The target was the plasmid stabilization system protein from Anaerovibrio: MKYTVIVSPNAKEQLVTKAAELTIVQDEALGQKFIDAFISGKESLENMPERGARRLKYLPPMYRLIPFWLHLWLVYRVNKKEKVVYIDLVLDDRSDYGSLFDT

The starting binder was a nanobody, numbered here sequentially along its chain: QVQLVETGGGLVQAGGSLRLSCAASGSTSSINFMGWFRQAPGKEREFVATIYIGRGKTYYADSVKGRFTISRDNGKNMVYLQMHSLKPEDTAIYYCAAFEFDLDTPGRYKKYWGQGTQVTVSS

Here is the predicted structure of the unmutated complex.
Amino acid sequence: MKYTVIVSPNAKEQLVTKAAELTIVQDEALGQKFIDAFISGKESLENMPERGARRLKYLPPMYRLIPFWLHLWLVYRVNKKEKVVYIDLVLDDRSDYGSLFDT
Amino acid sequence: QVQLVETGGGLVQAGGSLRLSCAASGSTSSINFMGWFRQAPGKEREFVATIYIGRGKTYYADSVKGRFTISRDNGKNMVYLQMHSLKPEDTAIYYCAAFEFDLDTPGRYKKYWGQGTQVTVSS
């Protein structure tokens, strides 16, 4: 049975901001590819969401990661009982490790 | 369903200042970004500045950083471009733009353009 995938308000703001930066400031085609990559990543979590690695020891233990764009990861948690996935934030693996922990 | 009207263009001496305004009307509740582009004769339309309607984060082209300031009113229906230290190369038609990014539906984003306002900087 498929999982319902919910994007939290914080993650949605991060995604919209990145999509706009790519589209408006850089290249419209690049922004379109980013949106498509996110949609594909979100849809992939409808099935077998527990495949995502728990790669960062500093995150709360329920959080898993999947890549969806160069250096960007969807950070999500799975409620197996309710069959829901929550995408709570976007991680940039070049700069965000410490701040994702402590705040 | 969104209409954008620019005002404030005109002729100004090099080194001078000008303030552009853009009024948005219609179905504006889903707009997340507004901004300014410009097009000089014989050139492609280029990005100038944009502002995130939510938290007000701003972005600028390198050619205008430190000279131009984009801002919005609290109602999110008006966006301004304050231009200082104007140069002849700033001469262009300036277009207001508005953007709706929605990541929940297939497709891309919606963008809207105004009709443009002429800015001419004399040497």
């Amino acid at each position: 049975m498929k999982y319902t995938v919910i994007v939290s308000p914080n993650a949605k703001e991060q995604l919209v901001t990145k999509a706009a930066e790519l589209t408006i400031v850089q290249d419209e085609a690049l922004g379109q590819k980013f949106i498509d990559a996110f949609i594909s990543g979100k849809e992939s979590l409808e099935n077998m969401p527990e495949r995502g690695a728990r790669r960062l020891k500093y995150l709360p233990p329920m959080y898993r990661l999947i890549p969806f764009w160069l250096h960007l990861w969807l950070v999500y948690r799975v409620n197996k009982k309710e069959k829901v996935v929550y995408i709570d934030l976007v991680l940039d693996d070049r700069s965000d490790y410490g701040s994702l922990f402590d705040t | 369903q969104v209409q954008l009207v620019e005002t404030g263009g005109g002729l100004v001496q090099a080194g001078g200042s000008l303030r552009l305004s853009c009024a948005a009307s219609g179905s504006t509740s889903s707009i997340n970004f507004m901004g300014w582009f410009r097009q000089a004769p014989g050139k492609e339309r280029e990005f100038v500045a944009t502002i995130y309607i939510g938290r007000g984060k701003t972005y600028y082209a390198d050619s205008v950083k430190g000279r131009f300031t984009i801002s919005r009113d609290n109602g999110k229906n008006m966006v301004y471009l304050q231009m200082h230290s104007l140069k002849p190369e700033d001469t262009a038609i300036y277009y207001c733009a508005a953007f709706e990014f929605d990541l929940d539906t297939p497709g891309r984003y919606k963008k809207y353009w105004g009709q443009g306002t002429q800015v001419t900087v004399s040497s």

All structures and effects on binding came from a prediction model, and none was measured.

The first step changed K to Y at position 111, in the binder's CDR3, where the lysine formed a salt bridge with the target's E28. As far as predicted binding went, the change was detrimental. The tyrosine rested against E28, but its neutral ring could not replace the charge pairing, which probably explained the loss.

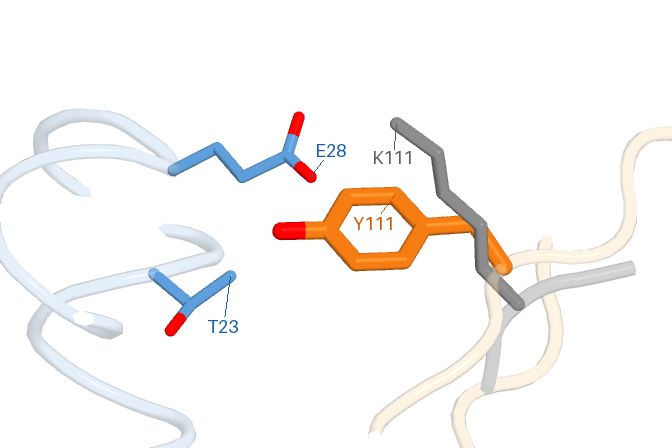
K to Y at position 111 beside the target's T23 and E28, with the old side chain in gray, the new one in orange and target residues in blue. Throughout, dashed lines are the polar contacts of just the one model drawn; the description keeps to bonds found in a majority of the models.

The next step changed T to V at position 50, a CDR2 residue lying against the target's I24. Per the model, this probably did not alter affinity, and the starting design remained the current lead. The similarly shaped valine kept the contact, suggesting that the threonine's hydroxyl mattered little.

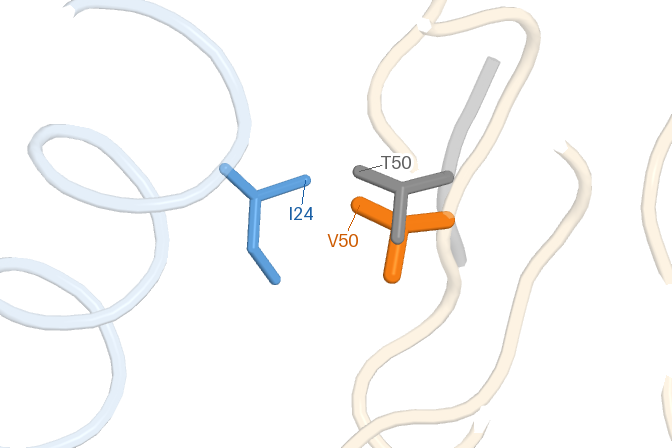
T to V at position 50, with the target's I24.

Also in CDR2, Y to N at position 59 replaced a ring that leaned on the target's E21 and V25. In this variant the predicted interaction was preserved, and the change was not kept. The asparagine only grazed both residues, while the binder's K57 reached the target's T17, perhaps making up the difference.

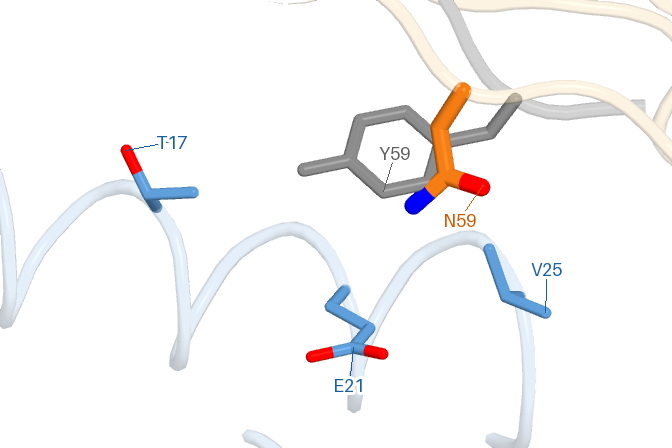
Y to N at position 59, with the target's T17, E21 and V25.

In CDR1, F to K at position 33 replaced a side chain spanning the target's V16, T17, A20 and I24. Modelled target engagement fell far below that of the current lead. The model could not place this variant with confidence, so its contacts were uncertain. A flexible, charged side chain was probably a poor match for this largely nonpolar helical surface.

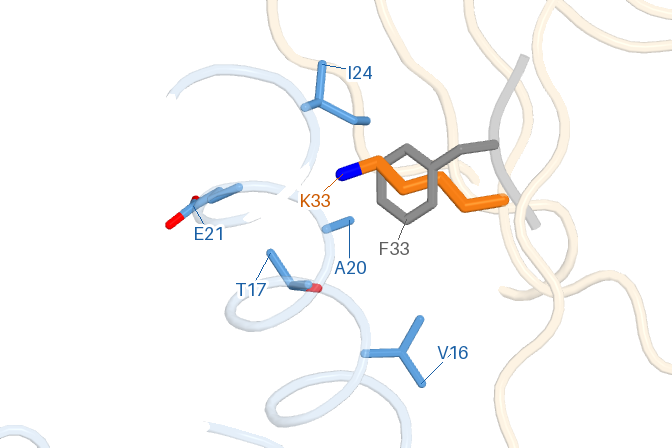
F to K at position 33, with the target's V16, T17, A20, E21 and I24.

A step in CDR3 changed Y to G at position 109, where the tyrosine lay against the target's T23 and E28 and hydrogen-bonded to the latter. The binder's predicted affinity fell. Glycine made no lasting contact with the target, and removing the side chain presumably left this surface uncovered.

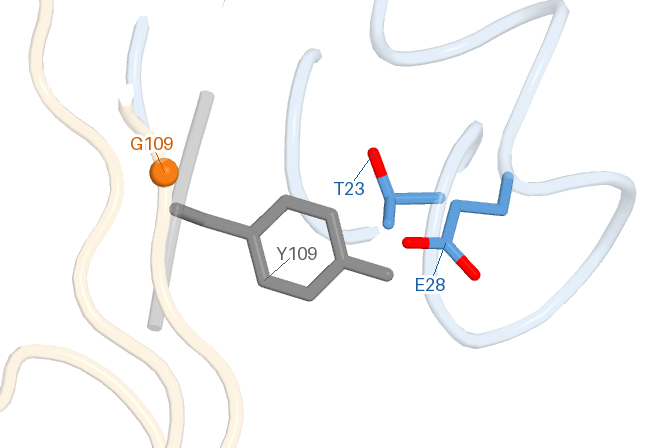
Y to G at position 109, with the target's T23 and E28.

Next came F to I at position 99, a CDR3 residue in contact with the target's I24. With this change, predicted binding weakened. The isoleucine had no stable hold on the target, the binder's F47 lost the target's V25, and the binder's F101 traded T23 for I35. The ring may have both covered I24 and supported its neighbours.

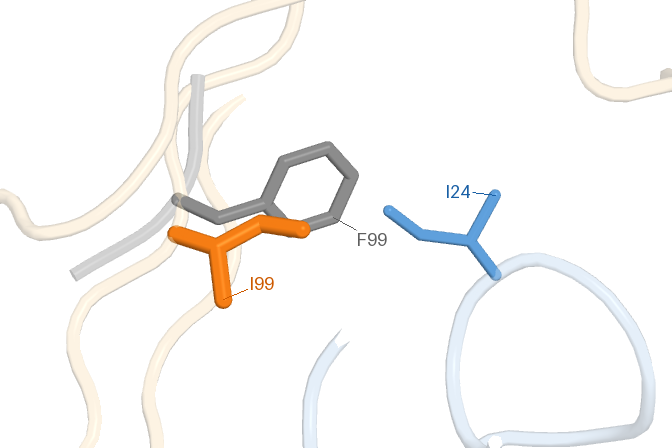
F to I at position 99, with the target's I24.

Further along CDR3, T to P at position 105 replaced a residue that only brushed the target's I39. For predicted binding the change was beneficial, and this variant became the current lead. The proline made only light contact with the target's I39 and E43, but the backbone of the binder's G107 gained a hydrogen bond to the target's Q32. Proline restricts the backbone, so it may have helped by holding the loop in a favorable shape.

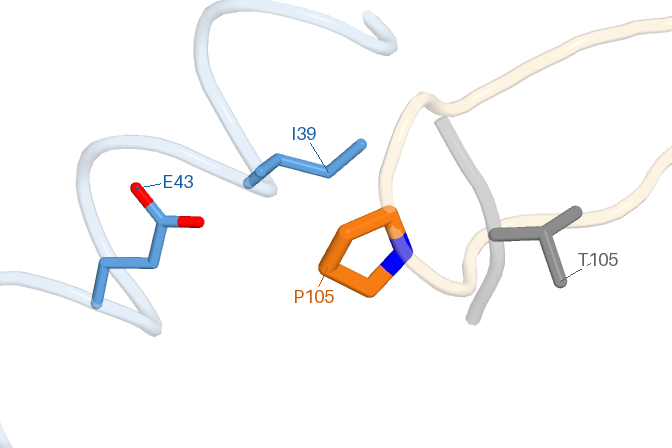
T to P at position 105, with the target's I39 and E43.

On that new lead, G to V at position 107 altered the residue whose backbone bonded to the target's Q32. The model indicated that affinity was probably unchanged, so the glycine stayed. Valine gave up the hydrogen bond for packing against the target's I39, and the binder's D104 formed a salt bridge with the target's K12. Meanwhile the binder's N32 and F33 left the target's V16, and its L103 left I35. Gains and losses apparently cancelled.

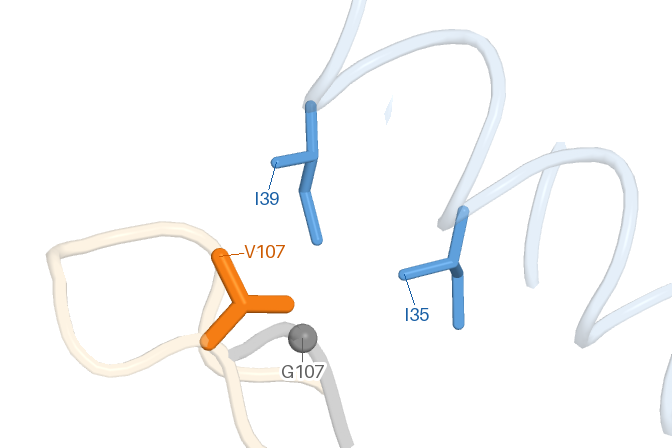
G to V at position 107, with the target's I35 and I39.

Back in CDR2, Y to I at position 52 replaced a ring resting on the target's E13. The predicted interaction was greatly weakened. The isoleucine lost E13 and just skimmed the target's T17, while the binder's F101 shifted from the target's I24 to I35. The tyrosine may have helped seat the surrounding loops, though the contacts alone did not explain so large a drop.

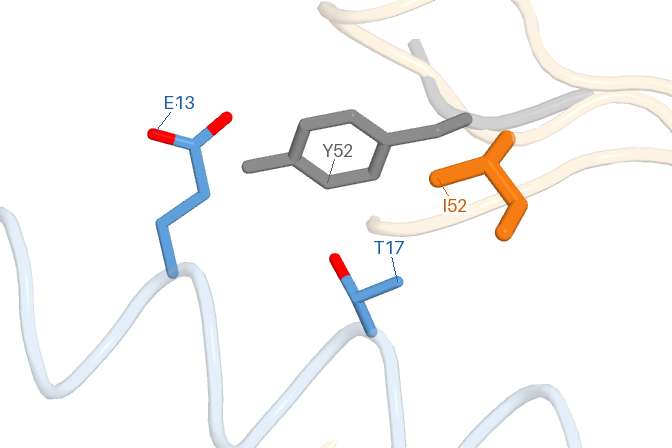
Y to I at position 52, with the target's E13 and T17.

The following step changed Y to I at position 109, again replacing the tyrosine that met the target's T23 and E28. Predicted engagement improved, and the variant became the current lead, retaining P105. The isoleucine settled against a different patch, the target's G31, Q32 and I35. The binder's Y52 and L103 gained the target's V16 and K12 respectively, while its N32, F33 and F47 each lost a contact. Together with the glycine result, this suggested that well-placed nonpolar bulk could outweigh the tyrosine's hydrogen bond.

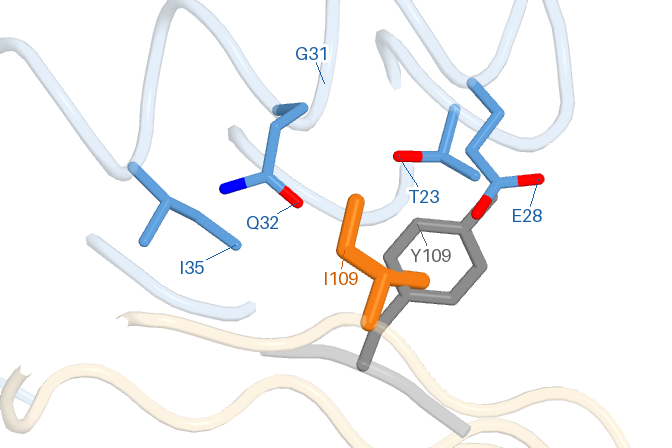
Y to I at position 109, with the target's T23, E28, G31, Q32 and I35.

In the same loop, F to V at position 101 replaced a ring covering the target's V16, A19, A20 and T23. Computed affinity fell sharply. Valine reached only V16 and I35, and the binder's L103 and I109 adjusted their contacts. The target's two small alanines probably left room for a broad side chain, which valine could not fill.

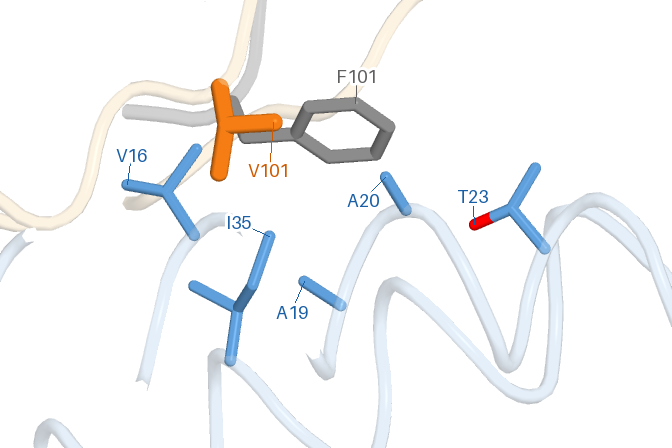
F to V at position 101, with the target's V16, A19, A20, T23 and I35.

The change of F to I at position 99 was then tried on the lead carrying P105 and I109, where the phenylalanine still touched the target's I24. Predicted binding weakened again. This time the isoleucine kept the I24 contact, while the binder's L103 moved from the target's K12 to I35 and its I109 reached E28. Merely touching I24 seemed insufficient, and the ring's shape probably mattered.

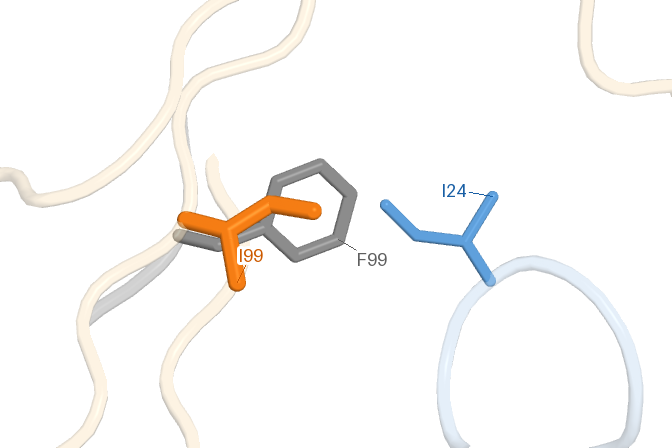
F to I at position 99, with the target's I24.

In CDR2, G to K at position 54 added a side chain where there had been no consistent target contact. The change was beneficial for predicted binding and joined P105 and I109 in the current lead. The lysine lay along the target's E13 and formed a salt bridge with it, and this charge pairing was the likely source of the gain. The binder's N32, F33 and F47 also regained the target's V16, I24 and V25 respectively, although F33 lost V16, and Y52 lost both E13 and V16.

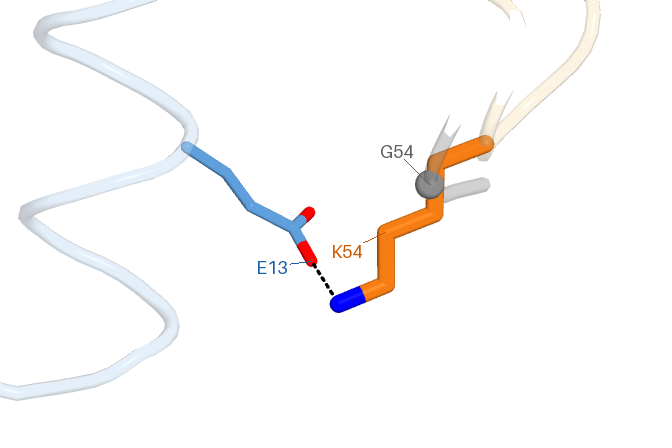
G to K at position 54, with the target's E13.

Another step changed F to I at position 101, whose ring now covered the target's V16, A19, A20, T23 and I24. Per the model, this probably lowered affinity. Isoleucine retained only the two alanines, and the binder's Y59 lost its packing and hydrogen bond with the target's E21. As with valine, a smaller branched side chain seemed unable to match the ring's coverage.

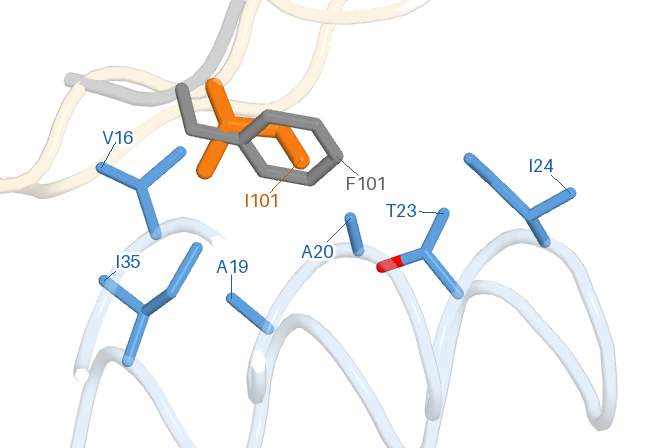
F to I at position 101, with the target's V16, A19, A20, T23, I24 and I35.

Next, K to R at position 111 replaced the lysine that lay against the target's E28 and formed a salt bridge with it. The predicted interaction was preserved, and the lysine stayed. Arginine made the same contacts. Set beside the tyrosine result, this pointed to positive charge as the feature that counted.

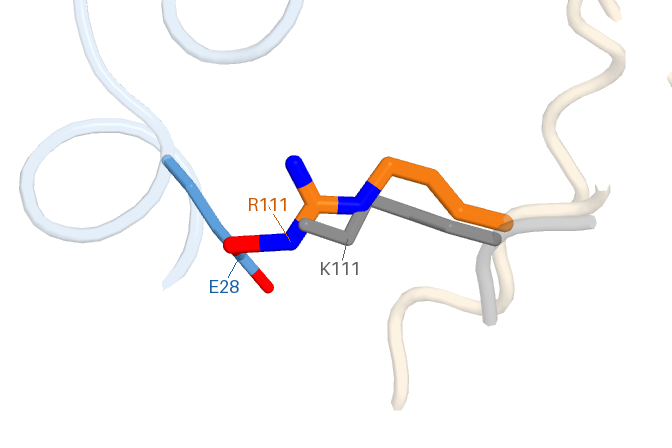
K to R at position 111, with the target's E28.

The change of I to L at position 109 replaced a side chain nestled among the target's T23, G31, Q32 and I35. Modelled engagement was much reduced relative to the current lead. Leucine met T23 and E28, as tyrosine had, and left the other three. The binder's K54 lost its packing on the target's E13, which Y52 and R55 picked up, and its Y59 lost the hydrogen bond to E21. Because leucine and isoleucine are the same size, the position of the branch probably decided the fit.

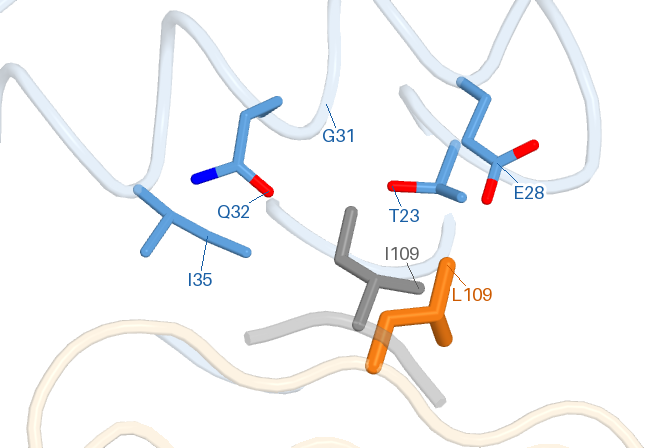
I to L at position 109, with the target's T23, E28, G31, Q32 and I35.

A further step changed F to Y at position 99, where the ring rested on the target's I24. Predicted affinity stayed where it was, and the change was not kept. Tyrosine held I24 and also reached the target's T23, consistent with the aromatic ring being useful and the hydroxyl merely tolerated.

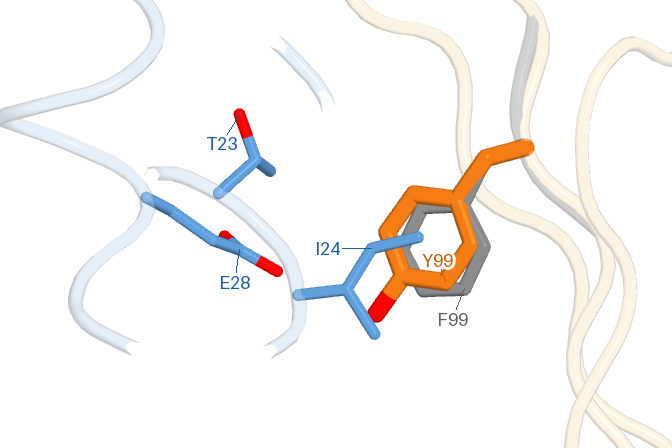
F to Y at position 99, with the target's T23, I24 and E28.

The best design combined G to K at position 54, T to P at position 105 and Y to I at position 109. It was predicted to bind far better than the starting design, and its interface was modelled with confidence.

Its sequence was: QVQLVETGGGLVQAGGSLRLSCAASGSTSSINFMGWFRQAPGKEREFVATIYIKRGKTYYADSVKGRFTISRDNGKNMVYLQMHSLKPEDTAIYYCAAFEFDLDPPGRIKKYWGQGTQVTVSS

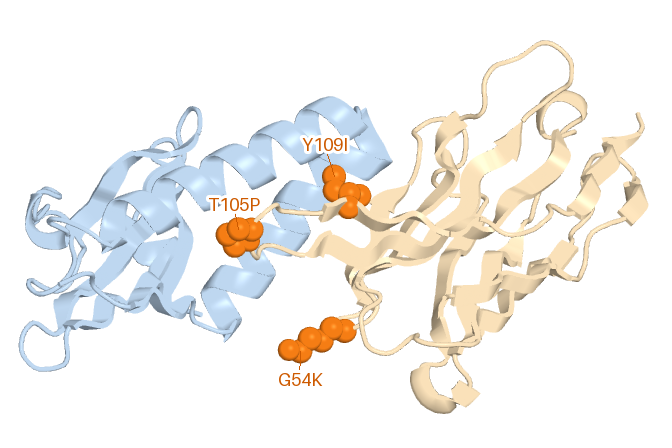
The final complex, with the target in pale blue, the binder in pale orange and the side chains that differ from the start as orange spheres.

Overall, the predictions favored broad nonpolar coverage of the target's helical surface, flanked by positive charges. The target's I24 was the hub, contacted by the binder's F33, F37, F47, T50, F99 and F101, while the binder's L103 covered the target's L15, V16, I35 and F38. The model preferred phenylalanine at binder positions 33 and 101, and either phenylalanine or tyrosine at 99. It also preferred tyrosine to isoleucine at 52, although that ring made no steady target contact in the best design.

Around this core, the predictions favored lysine at binder position 54 alongside R55 to pair with the target's E13, and lysine or arginine at 111 to pair with E28. In CDR3 they favored proline at 105 and isoleucine at 109, the latter fitting against the target's G31, Q32 and I35. Positions 50, 59 and 107 each tolerated the one alternative tried. The changes to avoid, by these predictions, were lysine at 33, small branched side chains in place of the rings at 52, 99 and 101, loss of the charge at 111, and glycine or leucine at 109.